The target is the HrpB1 family type III secretion system apparatus protein from Burkholderia ubonensis.

Target sequence: MANYIGWINDNMMDLTSIQHANQIGYFLRKQGKSEAALRIFRALERYQPNRVYPALGKALTLAVRGEFADAETAFRRSIELSPKHSLLLACLGLVRLHQHKADWRSYLQEAMLSKDDHGGGEIAREVLIWFDGAGKPRDRMKVGATIGRLHSNI

Starting minibinder: MLDVLERLKKQIKKMRKKKNKSKKEKEDLEKLEEIYNIYYELFEKQPELEELYKKWKKEQKEESKKLGIGFLELFARIFLKDYKKKL

Computed backbone of the complex, before any changes:
């Protein structure tokens, strides 16, 4: 029996047009036309509810607008679709950092453990290096007093 | 850009001609028409946007090749850059 997602695509946009629409969404965000970008990403998300790309585009647009609660919701929905997607995990960690929530590091650490090629692990590592190295002197001379991670000596 | 608009228009016409559409098929037509309307508003009413898009796309392709990363990772890194500027 054809799955629920499969029959949604029977009479719809071809793959090239779908890819183009996602790129237009990112372009519109770059142009400061965030409302139009959200319209496109919401339409694509309804059209492809099992694909990560529209939900990611929506969440990134919301985050850039400073709408972090809505961005968090969109990232979490996308993670339900792809739980180990390193890029989604890294971006959710950044949203949690913006919200000043204690769990932001754990999402970045989870992104670094992912073995996919989406690049979230590299982003997560760069964020941790940047955050931990933001001009702070290294005054801890406690030899071997590492609190579970190499970067915990801050 | 015009070729994507023409493909969307053709598909919409095909779906409108279909008799006895299910509720799901009617909803799918609405979704497709919404995407077409967004494209029309952007590119038929603001023709200068097409040249800006072409330039932007070329720049993203070149940057993606330079960094050895895909477009999606590139766009997420813009989010990181914006965060650093705010701190």
């Amino acid at each position: 029996m054809a799955n629920y997602i499969g029959w949604i695509n029977d009479n719809m946009m071809d793959l090239t047009s779908i890819q183009h629409a996602n790129q237009i969404g990112y372009f519109l965000r770059k142009q400061g036309k965030s409302e139009a970008a959200l319209r496109i990403f919401r339409a694509l998300e309804r059209y492809q509810p099992n694909r990560v790309y529209p939900a990611l585009g929506k969440a990134l647009t919301l985050a850039v607008r400073g709408e972090f609660a809505d961005a968090e919701t969109a990232f979490r929905r996308s993670i339900e679709l792809s739980p180990k997607h390193s890029l989604l995990l890294a971006c959710l960690g950044l949203v949690r950092l913006h919200q000043h929530k204690a769990d932001w590091r754990s999402y970045l650490q989870e992104a670094m453990l992912s073995k996919d090629d989406h690049g979230g692990g590299e982003i997560a590592r760069e964020v941790l290096i940047w955050f931990d190295g933001a001009g702070k002197p290294r005054d801890r001379m406690k030899v071997g007093a590492t609190i579970g991670r190499l970067h915990s000596n801050i | 850009m015009l070729d994507v608009l023409e493909r969307l228009k053709k598909q919409i016409k095909k779906m409108r001609k279909k008799k006895n559409k299910s509720k799901k098929e009617k909803e799918d037509l609405e979704k497709l028409e919404e995407i077409y309307n967004i494209y029309y508003e952007l590119f038929e009413k603001q023709p200068e946007l097409e040249e800006l898009y072409k330039k932007w796309k070329k720049e993203q392709k070149e940057e993606s090749k330079k960094l050895g990363i895909g477009f999606l990772e590139l766009f997420a890194r813009i989010f990181l850059k914006d965060y650093k500027k705010k701190l």

All structures and binding outcomes here are computer predictions, not measurements.

## Trial 1

Problem: Binder Leu8 in helix 1 touches target Met13. Binder Tyr53 in helix 3 lies against target His20, Ile24 and Phe27 and hydrogen-bonds to Gln23. Does L8Y with Y53V make a better, worse or equivalent binder?

Solution: A far worse predicted binder, so the starting design remains the incumbent. No reliable bound arrangement emerges, leaving no contacts to explain the loss or separate the mutations.

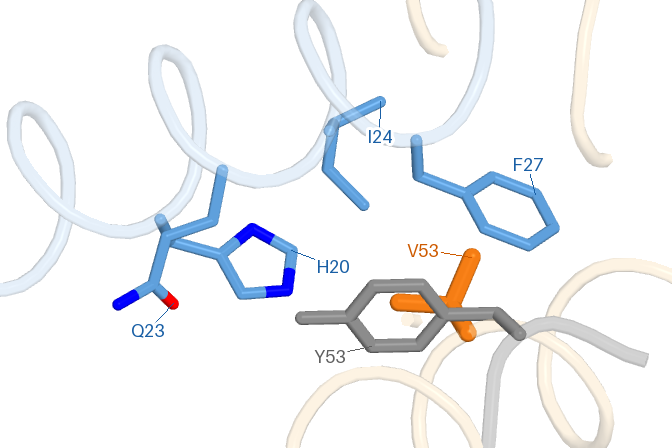
Y53V near target His20, Gln23, Ile24 and Phe27, with the old side chain gray, the new one orange and target residues blue. Each close-up shows one of several predicted models, with close polar atoms joined by dashes; some don't hold up in repeat predictions, and the text doesn't count them.

## Trial 2

Problem: Gln46, in a binder loop, hydrogen-bonds to target Lys33. Does Q46R favour binding or disfavour it?

Solution: Disfavours it, in the prediction, and the incumbent stays. Arginine puts a positive charge beside Lys33, and the binder shifts. Replacing a hydrogen bond with repulsion is the likely cost.

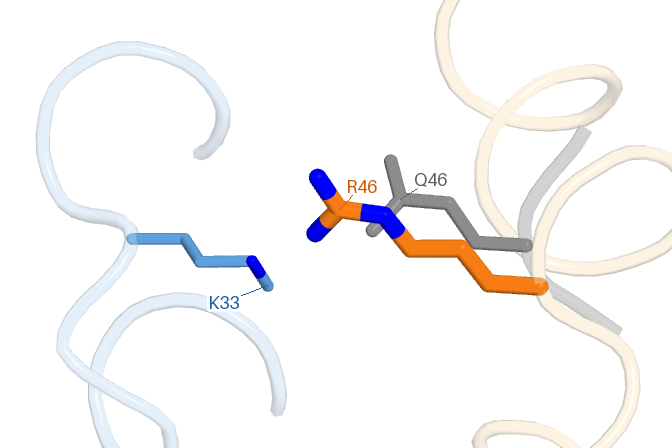
Q46R beside target Lys33.

## Trial 3

Problem: In binder helix 2, Lys31 touches target Tyr47 and hydrogen-bonds to Arg46's backbone, while Glu34 forms a salt bridge with that arginine. Do K31Q and E34L leave binding better or worse?

Solution: Worse, as modelled, so both are dropped. Gln31 touches target Ala43 and Arg46, and Leu34 meets target Arg39. Losing both polar links to Arg46 probably hurts, though each mutation's share is unknown.

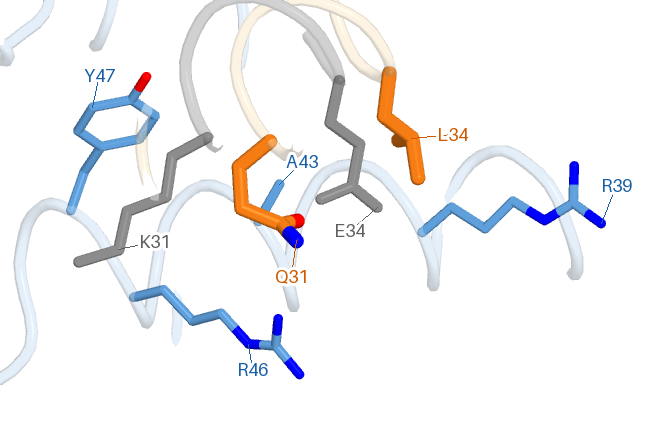
K31Q and E34L with target Arg39, Ala43, Arg46 and Tyr47.

## Trial 4

Problem: Binder Leu32 in helix 2 rests against target Met13. Would you say L32R favours or disfavours binding?

Solution: It strongly disfavours predicted binding and is discarded. Arginine hydrogen-bonds to target Tyr47, but the binder moves and its Arg7 loses a salt bridge to target Asp14. A long, charged side chain seems poorly suited to this hydrophobic spot.

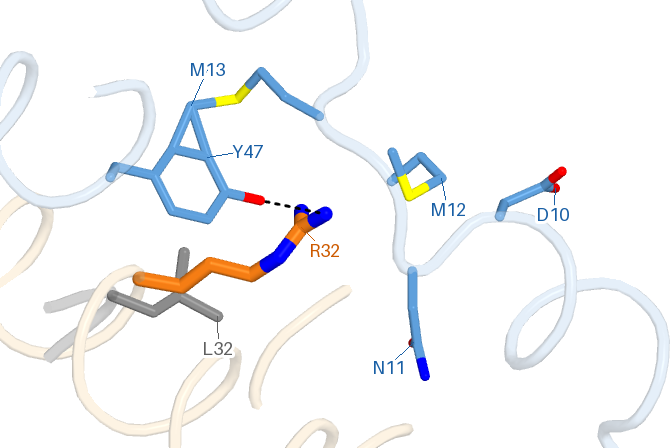
L32R with target Met12, Met13 and Tyr47.

## Trial 5

Problem: Binder Ile78 in helix 4 only grazes target Arg29. Is I78D an upgrade?

Solution: Yes, a predicted upgrade, and it becomes the incumbent. Asp78 forms a salt bridge with target Lys30, although binder Glu34 loses its bridge to target Arg46. An acid probably makes better use of this positive patch than a largely idle hydrophobic group.

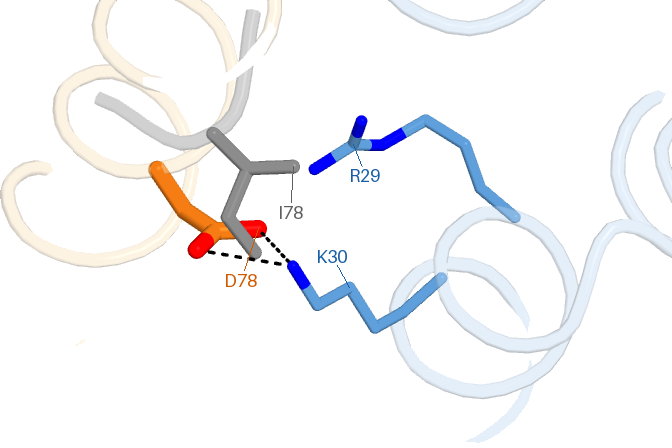
I78D beside target Arg29 and Lys30.

## Trial 6

Problem: Binder Leu42 in helix 2 contacts target Leu28, and the binder's terminal Leu87 contacts target Trp130. Does L42W with L87Y give a better, worse or equivalent binder?

Solution: A worse binder by prediction, so neither is kept. Trp42 additionally reaches target Lys33 and Ala36, and Tyr87 stays on Trp130. Polar links to target Asp14 and Gln23 disappear, suggesting that the added bulk disturbs the fit elsewhere.

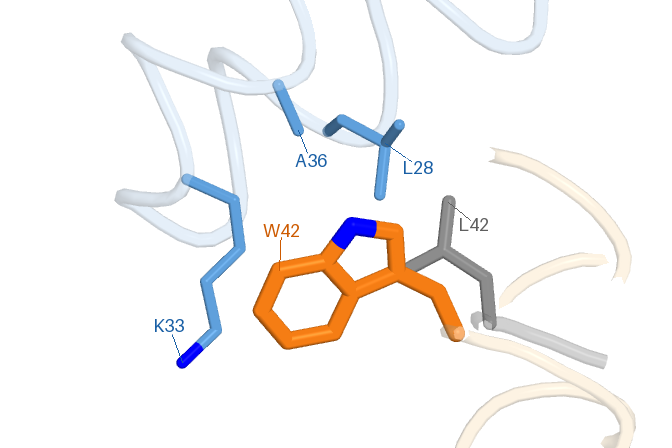
L42W with target Leu28, Lys33 and Ala36.

## Trial 7

Problem: Binder Tyr53 touches target His20, Ile24 and Phe27 and hydrogen-bonds to Gln23. Binder Phe79 in helix 4 meets target Leu60, Ala63 and Val64. Is binding better or worse with Y53T and F79V?

Solution: Neither; predicted binding looks about equal, and the incumbent stands. Thr53 retains Ile24 and Phe27, while Val79 retains Leu60 and Val64, which may be packing enough. Tolerance of threonine hints that L8Y contributed to the first trial's loss, without proving it.

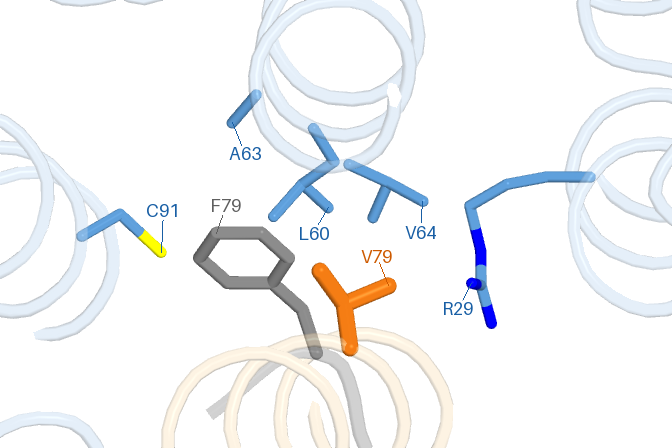
F79V with target Leu60, Ala63 and Val64.

## Trial 8

Problem: In binder helix 2, Asp28 touches target Met12 and Tyr47, and Leu42 touches target Leu28. Does D28I with L42Y favour binding or disfavour it?

Solution: Disfavours it, as computed, and the pair is dropped. Ile28 adds target Trp7, and Tyr42 adds target Lys33 and Ala36. As in the trial containing L42W, binder Tyr53 loses its hydrogen bond to target Gln23. A ring at position 42 may be too large, though removing Asp28 could also matter.

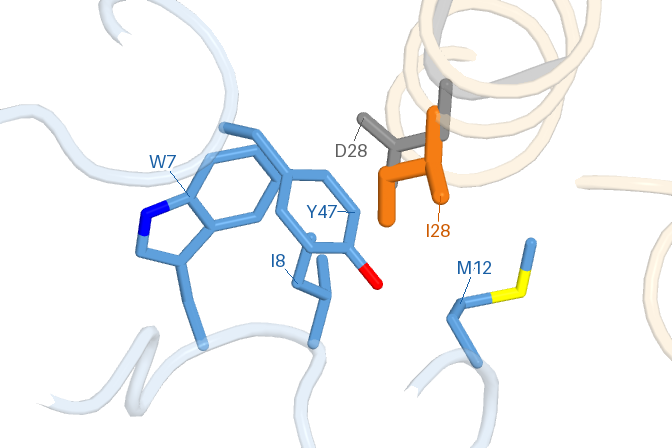
D28I with target Trp7, Ile8, Met12 and Tyr47.

## Trial 9

Problem: In binder helix 4, Ala76 touches target Leu87, and Tyr83 lies against target Leu94, Leu97 and His98. Would you expect A76L with Y83L to favour or disfavour binding?

Solution: It does neither in the prediction, so the incumbent stays. Leu76 adds target Leu56, Leu60 and Leu88. Leu83 gives up Leu97, but its backbone hydrogen-bonds to His98. Gains and losses may cancel, or both positions may simply tolerate leucine.

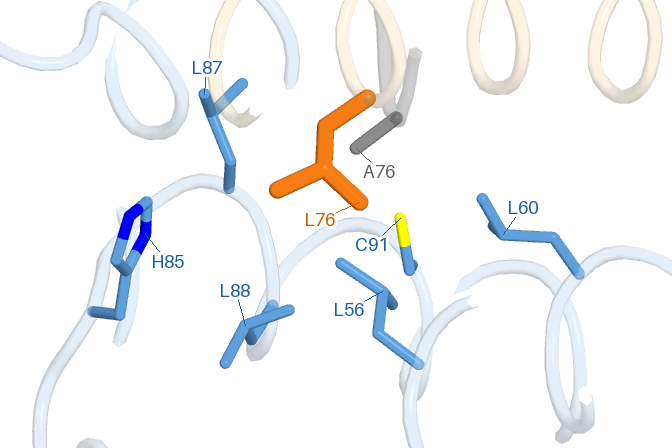
A76L among target Leu56, Leu60, Leu87 and Leu88.

## Trial 10

Problem: Binder Leu42 touches target Leu28. Binder Phe75 in helix 4 contacts target Tyr26 and Tyr53, and its backbone hydrogen-bonds to target Arg29. Is L42I with F75D an upgrade?

Solution: Yes, a large predicted upgrade, and both mutations enter the incumbent. Asp75 keeps both tyrosine contacts, forms a salt bridge with Arg29 and hydrogen-bonds to target Tyr53. Ile42 adds target Ala36 without extra bulk. The new polar bonds are a plausible explanation, but this trial cannot divide the credit.

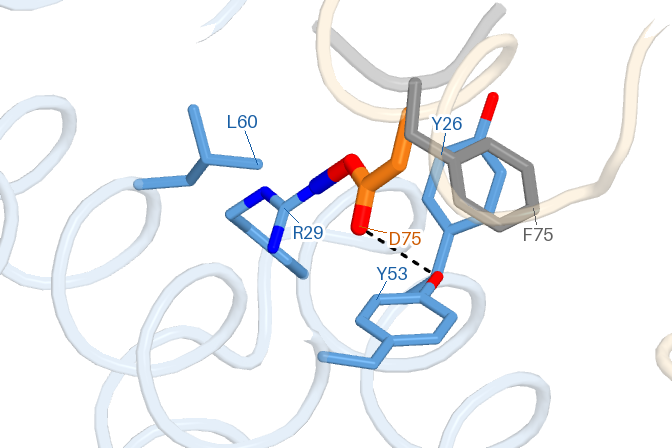
F75D with target Tyr26, Arg29, Tyr53 and Leu60.

## Trial 11

Problem: Binder Met15 in helix 1 touches target Asn11. Does M15T make a better, worse or equivalent binder?

Solution: Equivalent, by prediction, and it is not adopted. Threonine touches target Met12 instead. Exchanging one contact for its neighbour appears to matter little here.

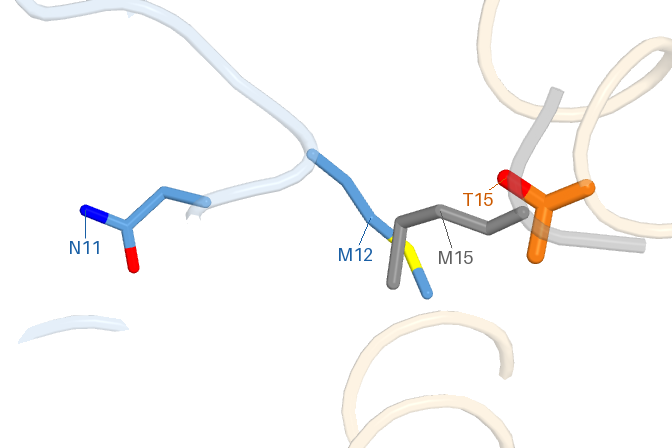
M15T near target Asn11 and Met12.

## Trial 12

Problem: Binder Tyr39 in helix 2 contacts target Ile24 and Ile40 and hydrogen-bonds to Ala21's backbone. Binder Arg77 in helix 4 touches target Leu87. Do Y39L and R77I leave binding better or worse?

Solution: Better, as modelled, and both are carried forward. Leu39 gives up Ala21 but keeps both isoleucines, and Ile77 stays against target Leu87. Compact hydrophobic side chains may suit these nonpolar partners, though neither mutation is tested alone.

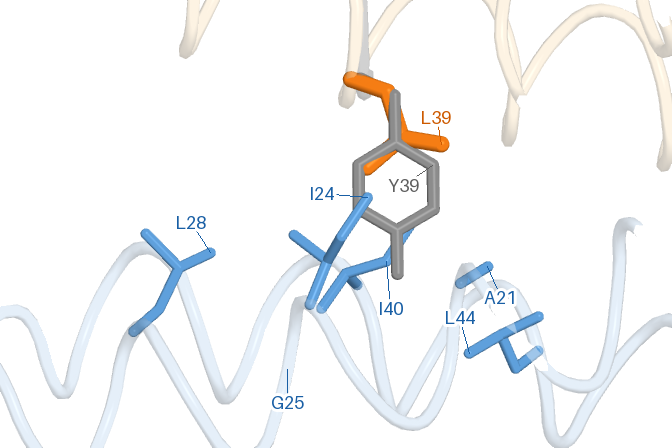
Y39L with target Ala21, Ile24 and Ile40.

## Trial 13

Problem: In binder helix 4, Lys81 rests on target Ile147, and Lys86 on target His98. Does K81T with K86D favour binding or disfavour it?

Solution: Disfavours it, in the model, so both lysines stay. Neither replacement holds a lasting contact, and binder Tyr83 loses its hydrogen bond to His98. The shorter side chains probably lack the necessary reach.

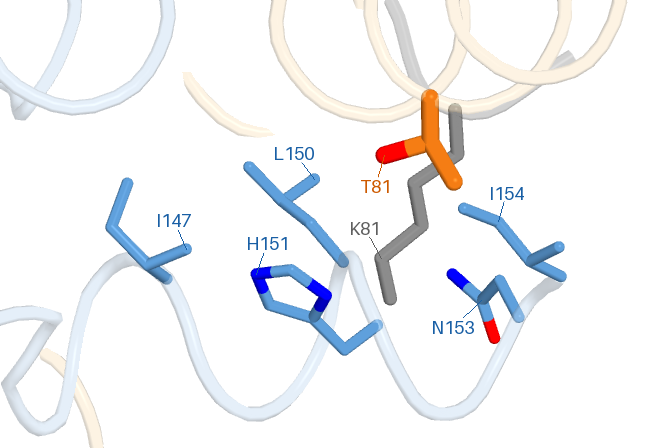
K81T near target Ile147, Leu150 and His151.

## Trial 14

Problem: Binder Trp56 in helix 3 lies against target Tyr26 and Phe27. Would you say W56V favours or disfavours binding?

Solution: It disfavours predicted binding and is set aside. Valine keeps only Phe27, and nearby hydrogen bonds to target Gln23, Tyr26 and Tyr53 disappear. Tryptophan's broad ring likely spans the aromatic pair in a way valine cannot.

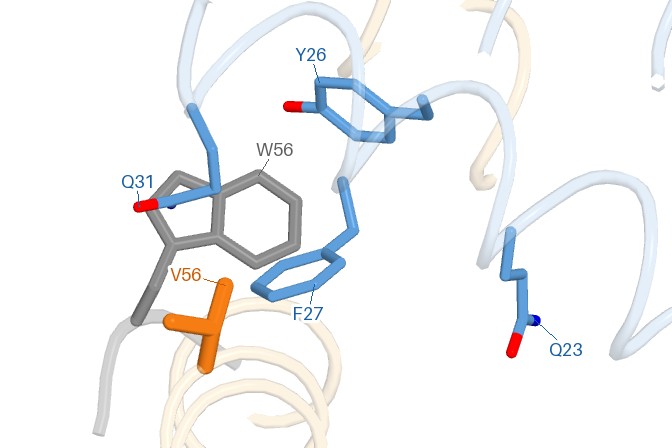
W56V with target Gln23, Tyr26 and Phe27.

## Trial 15

Problem: Binder Asp28 now touches target Tyr47, and binder Lys66 in helix 3 touches target Ile154. Is D28L with K66G an upgrade?

Solution: No, a predicted downgrade, and the incumbent holds. Leu28 adds target Ile8, Asn11 and Met12, while Gly66 has no stable partner. Glycine may loosen its helix. Alternatively, position 28 may prefer its acid, since the pair containing D28I also fares worse despite extra packing.

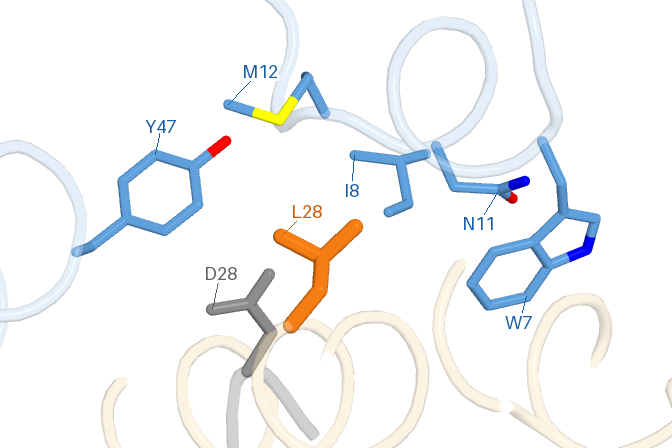
D28L with target Ile8, Asn11, Met12 and Tyr47.

## Trial 16

Problem: Binder Trp56 spans target Tyr26 and Phe27, while binder Leu72 in helix 4 meets target Val52, Tyr53 and Leu56. Does W56V with L72V give a better, worse or equivalent binder?

Solution: A far worse predicted binder, and it is discarded. Val56 again keeps only Phe27, and Val72 trades Val52 for Tyr26. The loss exceeds that of W56V alone, so shortening Leu72 appears to add harm, perhaps by further thinning the packing around the target's tyrosines.

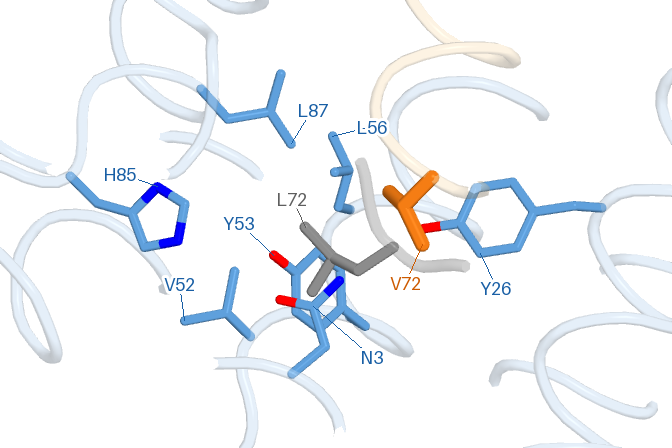
L72V with target Tyr26, Val52, Tyr53 and Leu56.

## Trial 17

Problem: Binder Glu34 again has its salt bridge with target Arg46. Binder Phe71 in helix 4 contacts target Gln23 and Tyr26, and its backbone hydrogen-bonds to target Tyr53. Is binding better or worse with E34R and F71I?

Solution: Worse, as computed, so neither is adopted. Arg34 places like charges together, while Ile71 keeps its packing partners but loses the hydrogen bond. Repulsion from Arg46 is a plausible cause, though F71I may contribute.

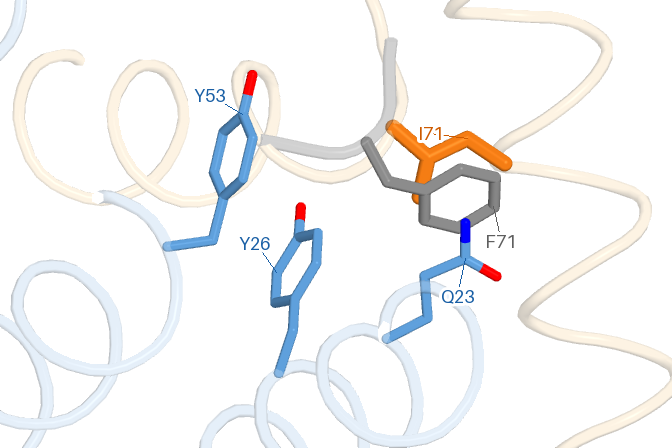
F71I with target Gln23, Tyr26 and Tyr53.

## Trial 18

Problem: Binder Asp75 touches target Tyr26, forms a salt bridge with Arg29 and hydrogen-bonds to target Tyr53. Does D75L favour binding or disfavour it?

Solution: Strongly disfavours it, in the prediction, so Asp75 stays. Leucine retains only Tyr26 and loses both polar bonds. This single mutation supports the inference that the acid supplies much of the gain in trial 10.

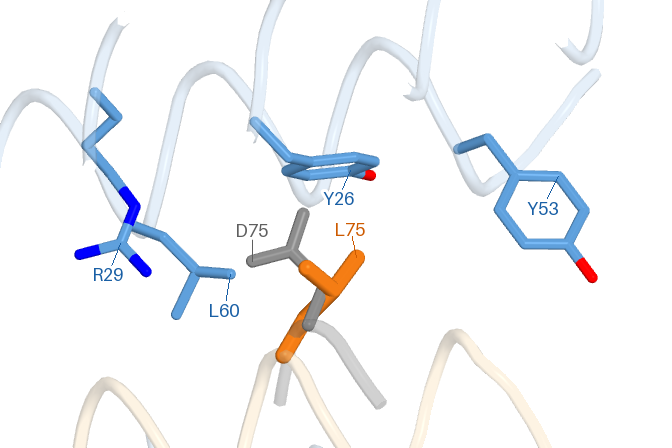
D75L with target Tyr26, Arg29, Tyr53 and Leu60.

## What does this target want from a binder?

The best design is the incumbent from trial 12, carrying Y39L, L42I, F75D, R77I and I78D. It is predicted to bind far better than the start, with a confidently modelled interface.

Final sequence: MLDVLERLKKQIKKMRKKKNKSKKEKEDLEKLEEIYNILYEIFEKQPELEELYKKWKKEQKEESKKLGIGFLELDAIDFLKDYKKKL

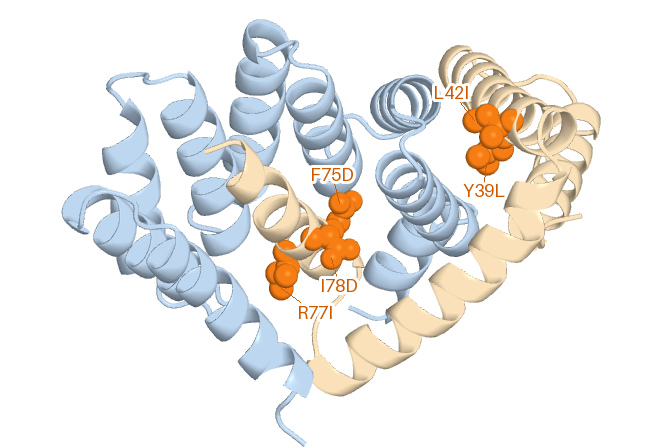
The final complex, with the target pale blue, the binder pale orange and side chains that differ from the start as orange spheres.

The predictions favour acids on binder helix 4 facing target Arg29 and Lys30. Asp75 is the clearest case, bonding to both Arg29 and target Tyr53. Asp78 also helps, although in the final model it hydrogen-bonds to target Tyr26 while binder Asp82 makes the bridge to Lys30.

Around these charges, the predictions favour hydrophobic packing, with a broad ring at binder position 56 and leucine at 72. Paired mutations suggest moderately sized aliphatic side chains at 39, 42 and 77, and retention of the links from binder Lys31 and Glu34 to target Arg46. Binder positions 15, 76, 79 and 83 appear more tolerant.

The predictions argue against hydrophobic residues at binder position 75, arginine at 32 or 46, and shrinking Trp56. With less certainty, because the mutations come in pairs, they also discourage rings at 8 or 42, hydrophobic replacements for Asp28, a positive charge at 34, and shortening the lysines at 66, 81 and 86.